The target was ClpS, the ATP-dependent Clp protease adapter protein from Cyanophyceae.

Target sequence (possibly a single domain): MSVETVQKSATVRKIAPRYRVLLHNDEFNSMEYVVQVLIKTVPSLTQPQAVSIMMEAHTNGLALVITCAQEHAEFYCETLKTHGLISTIEPDE

Starting minibinder, 72 residues: SSPEEREDARRAREALILYYRAIQRGDFEAAAEYRRRAFEIIRKVRPDISEEDLQMAFLVLLALAVPEDEQQ

In silico complex, binder last:
Amino acid sequence: MSVETVQKSATVRKIAPRYRVLLHNDEFNSMEYVVQVLIKTVPSLTQPQAVSIMMEAHTNGLALVITCAQEHAEFYCETLKTHGLISTIEPDE
Amino acid sequence: SSPEEREDARRAREALILYYRAIQRGDFEAAAEYRRRAFEIIRKVRPDISEEDLQMAFLVLLALAVPEDEQQ
């Protein structure tokens, strides 16, 4: 691994402020629907990951969907809410 | 997602389809093996999953892998 590779990685972390997108439990939407919305909204999620997130929200009341740049987090959160899910964002700290 | 995560997702979907086909033909020994494979991937994503939640996650994934209009 070169010095340039290490520096590139560190630079990426410094430039991109991070936000956590959270999914809250709800009793109105089916488990399958929640998973389908997650997969459609957040393209980096696999089906097993989306099911795990849904199950965590179901079991624990709250699940981390993804940590990403603020503008993406806002878009994901608004899109999840538009589809009837309960979502919030918070700074990654 | 990483290449490993995408490969795991592909393997899970394949196992679920094979499980469904095994059930359809009455090959319950093969079905049990395919279910174990799917469980391994679910546990890899969520290592502390309860047995009850594991069974539920499996059923949700199965429903997603085999659309209702293809279940005859």
């Amino acid at each position: 691994m070169s010095v340039e590779t290490v520096q590139k990685s560190a630079t990426v972390r410094k430039i991109a402020p991070r936000y956590r997108v959270l999914l809250h439990n709800d009793e109105f939407n089916s488990m399958e629907y929640v998973v389908q919305v997650l997969i459609k909204t957040v393209p980096s999620l696999t089906q097993p990951q989306a099911v795990s997130i849904m199950m965590e929200a179901h079991t624990n009341g709250l699940a981390l969907v993804i940590t990403c740049a603020q503008e993406h987090a806002e878009f994901y959160c608004e899109t999840l809410k538009t589809h009837g899910l309960i979502s919030t964002i918070e700074p990654d700290e | 997602s990483s290449p490993e995560e995408r490969e795991d997702a592909r393997r899970a979907r394949e196992a679920l389809i094979l499980y469904y086909r095994a059930i359809q033909r009455g090959d319950f020994e093969a079905a049990a093996e395919y279910r174990r494979r799917a469980f391994e991937i679910i546990r890899k994503v969520r290592p502390d999953i309860s047995e009850e939640d594991l069974q539920m996650a499996f059923l949700v994934l199965l429903a997603l892998a085999v659309p209702e209009d293809e279940q005859q």

Nothing here was measured experimentally; all structures and effects on binding were predicted by computation.

## Mutant 1: S1Q and A9E

The binder's N-terminal S1 hydrogen-bonded to the backbone of target S44, and A9 in helix 1 rested against target T46 and P48. With S1Q and A9E, the design ranked far worse than the start, which remained the running best. No reliable complex was modelled. Glutamate may have been too large and polar to sit against the proline, but S1Q could also have contributed.

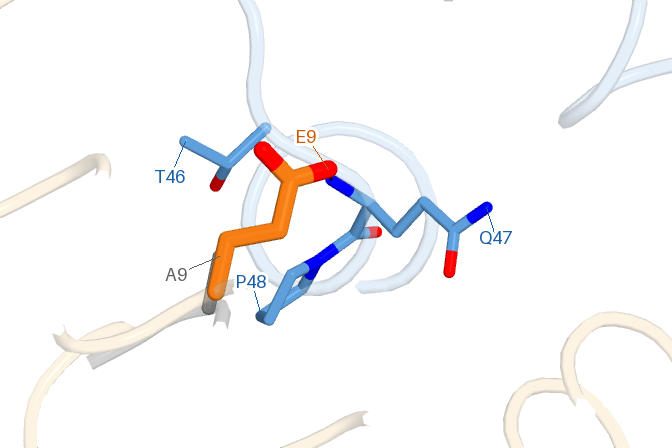
A9E beside target T46, Q47 and P48, with the old side chain gray, the new one orange and the target's residues blue. Dashes in these pictures mark polar contacts in a single prediction; the description keeps to bonds found in a majority of the models.

## Mutant 2: R6E and A9S

R6E changed a helix 1 residue that only grazed target T46, while A9S added a hydroxyl to the alanine lying against target T46 and P48. The pair was predicted to diminish binding and was dropped. E6 stayed marginal, and S9 kept T46 but lost P48. The proline ring probably preferred a nonpolar neighbor, although the charge reversal could not be excluded as a cause.

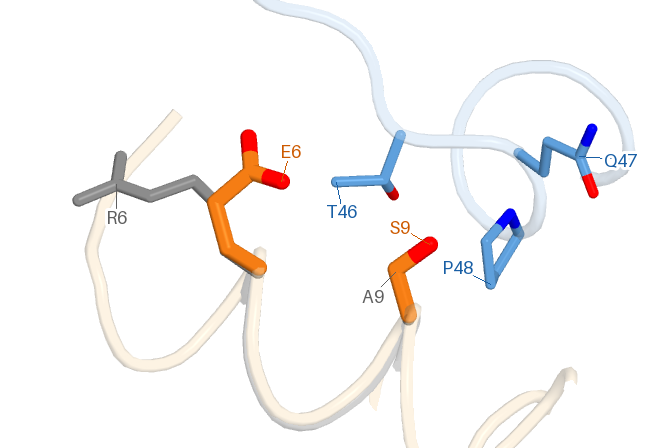
A9S and R6E with target T46, Q47 and P48.

## Mutant 3: R6E and M56F

R6E, at the fringe near target T46, was combined with M56F in helix 3, where the binder's methionine lay against target M31 and M55. This mutant ranked far worse than the running best, and its placement was uncertain. A rigid ring may have fitted those methionines less well than a flexible chain, though M56F was not tested alone.

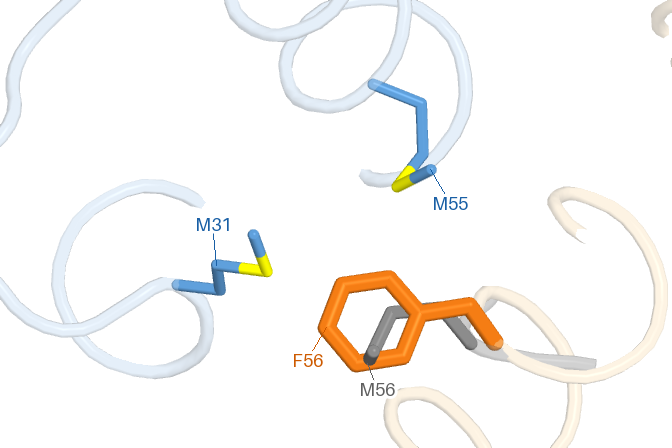
M56F next to target M31 and M55.

## Mutant 4: A9Y

A9Y alone replaced the binder's methyl group at target T46 and P48 with an aromatic side chain. It was predicted to diminish binding sharply, and no convincing pose emerged. Helix 1 probably approached the target too closely here to accommodate tyrosine.

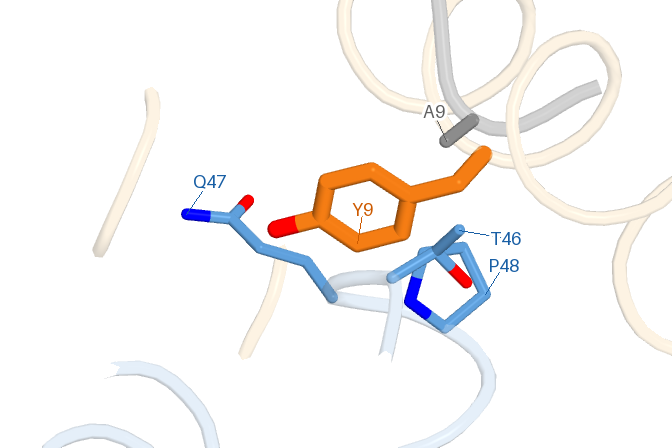
A9Y laid onto the earlier pose, with target T46, Q47 and P48.

## Mutant 5: R46Q

R46, in the binder's loop between helices 2 and 3, leaned on target E56, and R46Q removed its positive charge. The mutant ranked far worse than the running best and could not be placed reliably. Losing an attraction to E56 may have been costly in this particular sequence background.

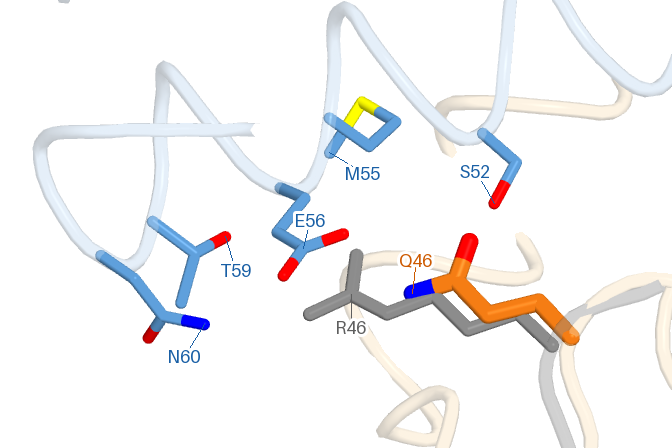
R46Q superposed on the earlier pose, near target S52, M55, E56, T59 and N60.

## Mutant 6: A12L and R46V

A12L enlarged a helix 1 residue that brushed target P48, and R46V replaced the loop arginine next to target E56. Together they ranked worse, so neither was kept. There was no dependable pose to inspect. Valine could not offer polar interactions to the target, which perhaps mattered, but its effect was not separable from that of the leucine.

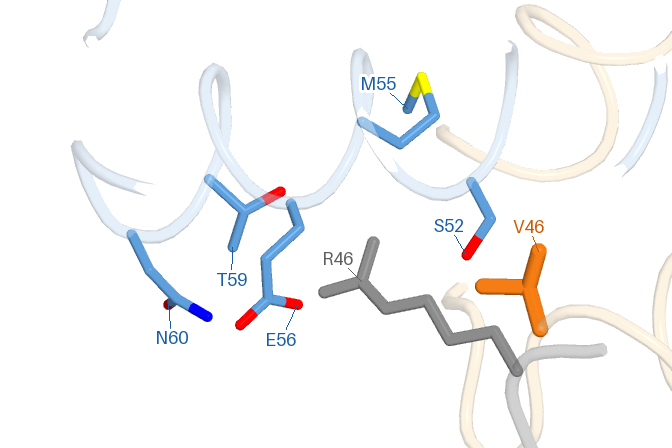
R46V with target S52, M55, E56, T59 and N60.

## Mutant 7: D53Y

D53Y replaced the helix 3 aspartate that contacted target M55 and hydrogen-bonded to target T59. Predicted binding was greatly diminished, and the starting design was still the running best. The binding mode was unresolved. A short side chain likely suited the distance to the threonine hydroxyl, where tyrosine would overreach.

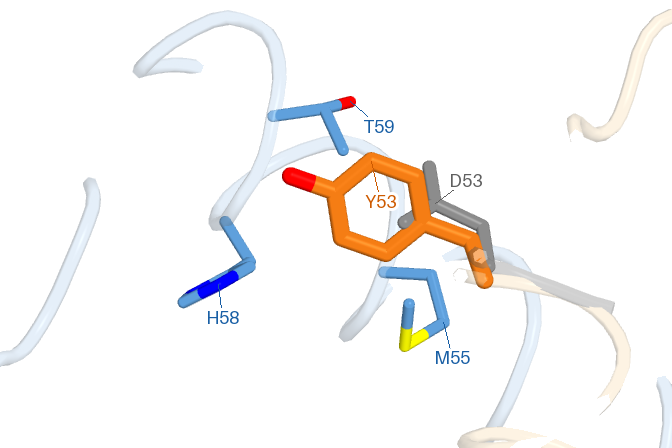
D53Y beside target M55, H58 and T59.

## Mutant 8: E5D and A12N

In helix 1, E5D shortened the residue hydrogen-bonded to target Q49, and A12N extended one that scarcely reached target P48. The mutant ranked better and became the running best. D5 preserved the bond to Q49, while N12 now sat against P48. Fuller contact with the proline or a less flexible hydrogen-bonding side chain could each have helped.

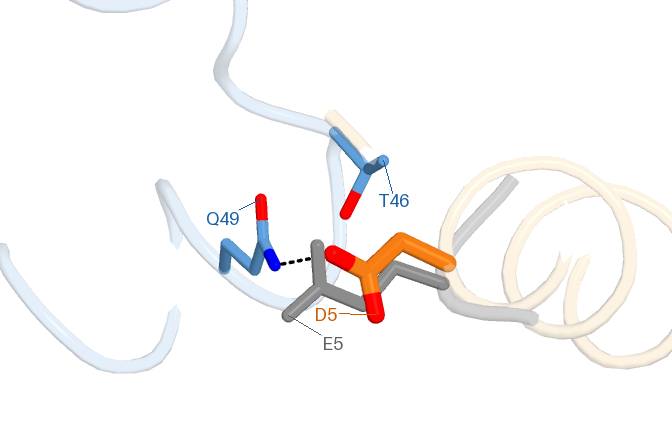
E5D with target T46 and Q49.

## Mutant 9: D53E and L64R

D53E lengthened the binder's acid at target M55 and T59. Farther along helix 3, L64R replaced a leucine lying on target E32, V35 and Q36. Against the new running best, the pair ranked far worse and gave no trustworthy complex. Glutamate may have overshot T59, or arginine may have spoiled the hydrophobic contact with V35 despite the acidic E32 nearby.

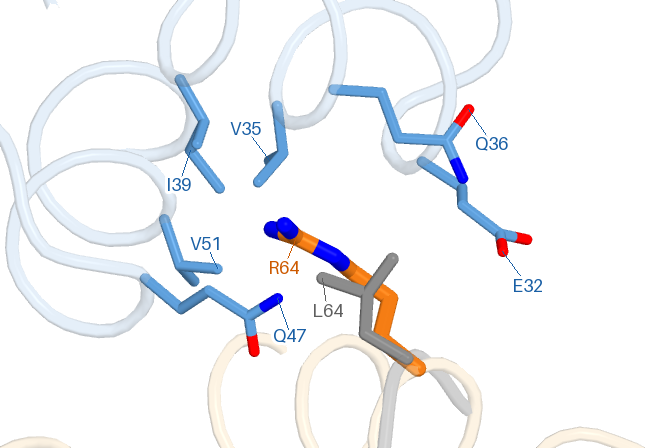
L64R laid onto the earlier pose, among target E32, V35, Q36, I39, Q47 and V51.

## Mutant 10: A57K

A57 in helix 3 made only light contact with target V51 and M55. A57K was predicted to diminish binding severely, leaving the pose uncertain. Lysine probably forced bulk and charge against a hydrophobic surface, which suggested that light contact did not imply spare room.

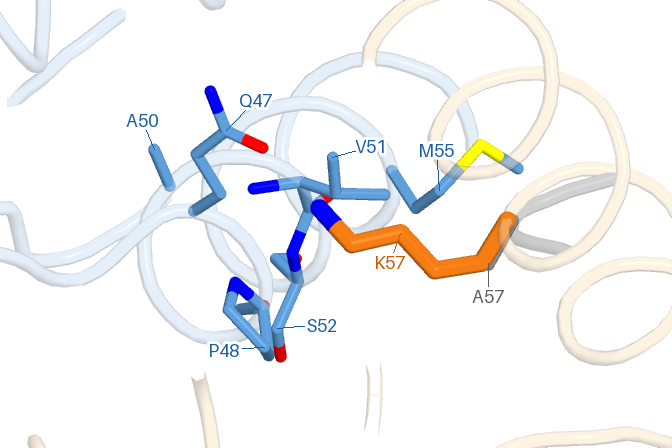
A57K superposed on the earlier pose, with target Q47, P48, A50, V51, S52 and M55.

## Mutant 11: D5S

D5S removed the helix 1 carboxylate that hydrogen-bonded to target Q49. It ranked worse, and the running best retained D5. Serine merely skimmed target T46 and Q49 and formed no hydrogen bond, presumably because it was too short. As a single substitution, it gave direct support for the value of that bond.

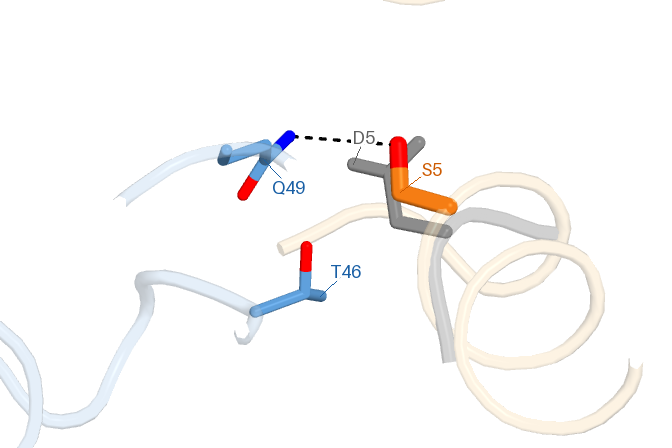
D5S next to target T46 and Q49.

## Mutant 12: D5N and L61F

D5N neutralized the binder's partner for target Q49, and L61F enlarged a helix 3 leucine nestled against target Q47, P48 and V51. The result ranked far worse than the running best, with no credible placement. Phenylalanine may have crowded the leucine's site, or the amide may have been a poorer partner for Q49.

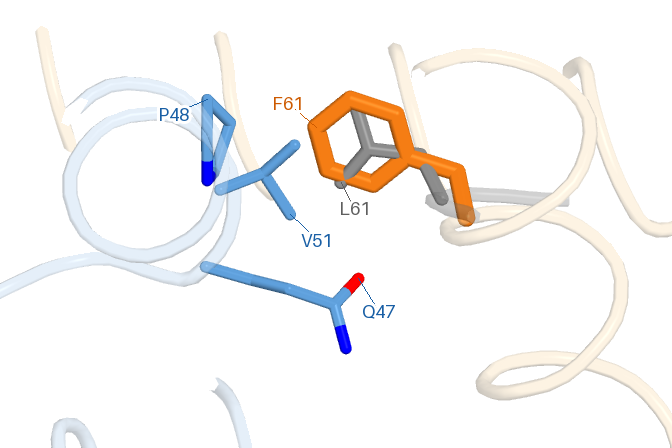
L61F with target Q47, P48 and V51.

## Mutant 13: R46Q

R46Q was made in the binder carrying D5 and N12, whose loop arginine still lay against target E56. It was predicted to boost binding and joined the running best. Q46 kept contact with E56, and it also rested on and hydrogen-bonded to target S52. Elsewhere, binder S1 lost a hydrogen bond to target S44, although their backbones stayed paired.

The bond to S52 plausibly explained the gain. Yet the same substitution had ranked far worse in mutant 5, so its effect depended on the helix 1 background, for reasons the contacts did not reveal.

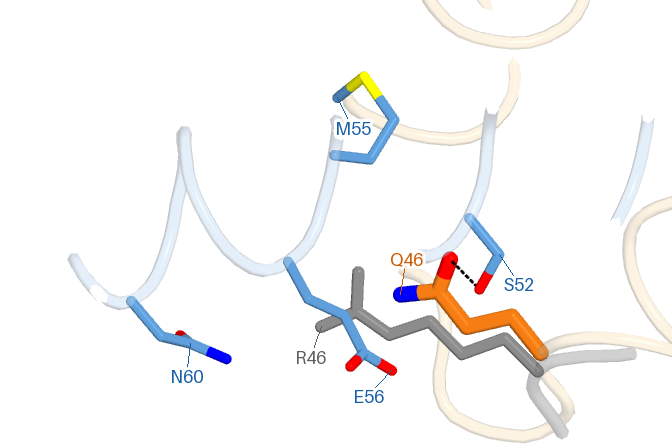
R46Q beside target S52, M55, E56 and N60.

## Mutant 14: S1Y and M56Y

S1Y altered the binder's terminal residue, whose backbone paired with that of target S44, and M56Y replaced the methionine against target M31 and M55. Predicted binding diminished steeply relative to the running best, and no reliable pose was found. As with M56F, a ring may have suited the methionine patch poorly, but both aromatics came with another substitution.

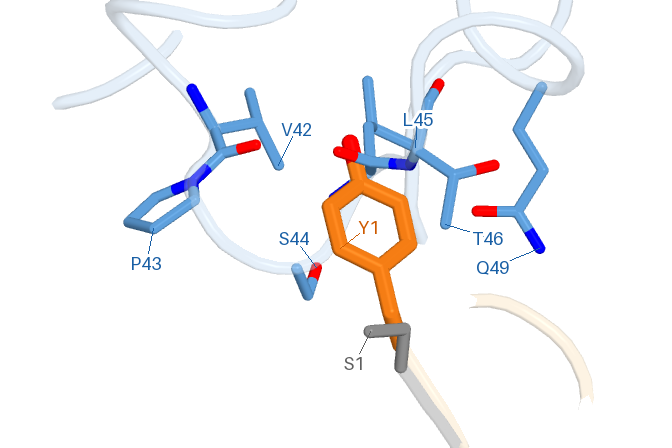
S1Y laid onto the earlier pose, with target V42, P43, S44, L45, T46 and Q49.

## Mutant 15: R35A and D48G

R35A trimmed a helix 2 arginine that had no persistent contact with the target. D48G removed a binder loop aspartate close to the similarly charged target E56. This mutant ranked far better, and both substitutions were carried forward.

Neither new residue engaged the target consistently, but binder S1 regained its lost hydrogen bond to the backbone of target S44. Relief of repulsion from E56 was a likely reason for the gain, though a more pliable loop or an indirect effect of R35A could have contributed.

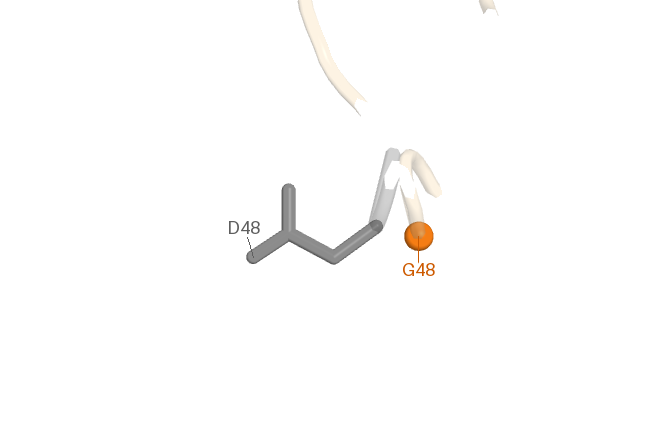
D48G, with no target residue close enough to be drawn.

## Mutant 16: N12A and Q46R

N12A and Q46R restored the starting residues where the binder's asparagine touched target P48 and its glutamine hydrogen-bonded to target S52. The reversion ranked far worse than the running best. A12 hardly reached P48, and R46 spread over target S52, M55 and E56 without the hydrogen bond. Its broader contact apparently did not offset these losses, whose separate costs were unknown.

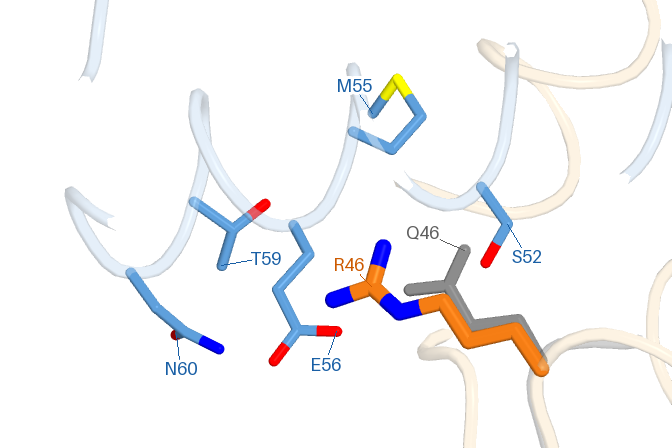
Q46R with target S52, M55, E56, T59 and N60.

## Mutant 17: D5L and L64P

D5L replaced the binder's hydrogen-bond partner for target Q49, and L64P replaced the helix 3 leucine on target V35 and Q36. They were predicted to diminish binding greatly and were discarded. L5 only brushed target T46 and Q49, and P64 just reached target Q47. Binder S1 also lost its hydrogen bonding to target S44, and binder L61 came off target P48. Proline may have distorted helix 3 while the missing Q49 bond loosened helix 1.

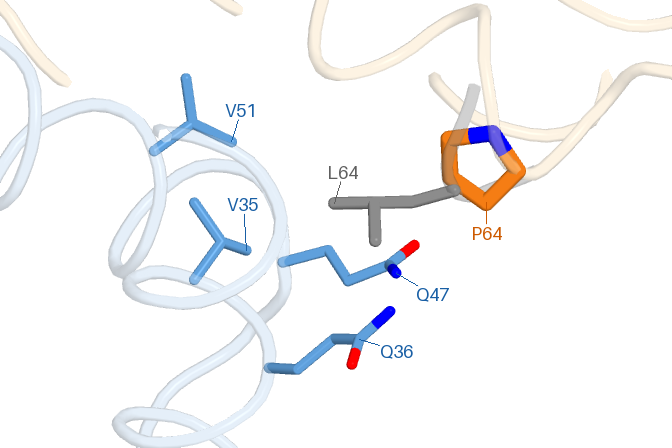
L64P near target V35, Q36, Q47 and V51.

## Final design

Mutant 15 was the overall best. It carried E5D, A12N, R35A, R46Q and D48G, ranked far better than the start and had a confidently predicted interface.

Final sequence: SSPEDREDARRNREALILYYRAIQRGDFEAAAEYARRAFEIIRKVQPGISEEDLQMAFLVLLALAVPEDEQQ

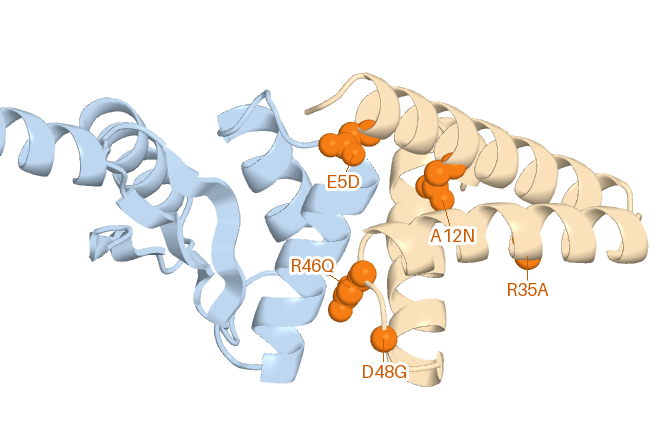
The whole final complex, with the target pale blue, the binder pale orange and side chains that differ from the start as orange spheres.

## What the predictions favored

On binder helix 3, the predictions favored nonaromatic hydrophobic side chains: M56 against target M31 and M55, L61 against target Q47, P48 and V51, and L64 against target V35 and Q36. They also favored a small A57 and the short acid D53, which bonded to target T59. Binder V60 (on target M31 and M54) and V45 in helix 2 (on target P48 and Q49) completed the packing but were never varied.

Around target P48, the preferred binder residues were a small nonpolar A9 and an N12 long enough to reach the ring. Hydrogen bonds ran from binder S1 to the target S44 backbone and from an acid at position 5 to target Q49. In the binder's loop, Q46 bonded to target S52, but was favored only once D5 and N12 were present.

The predictions argued against bulk or charge at binder positions 9 and 57, tyrosine at 53 and loss of the hydrogen bond at 5. Less certainly, because the evidence came from paired substitutions, they disfavored aromatics at 56 and 61, arginine or proline at 64, and an acid at 48 near target E56.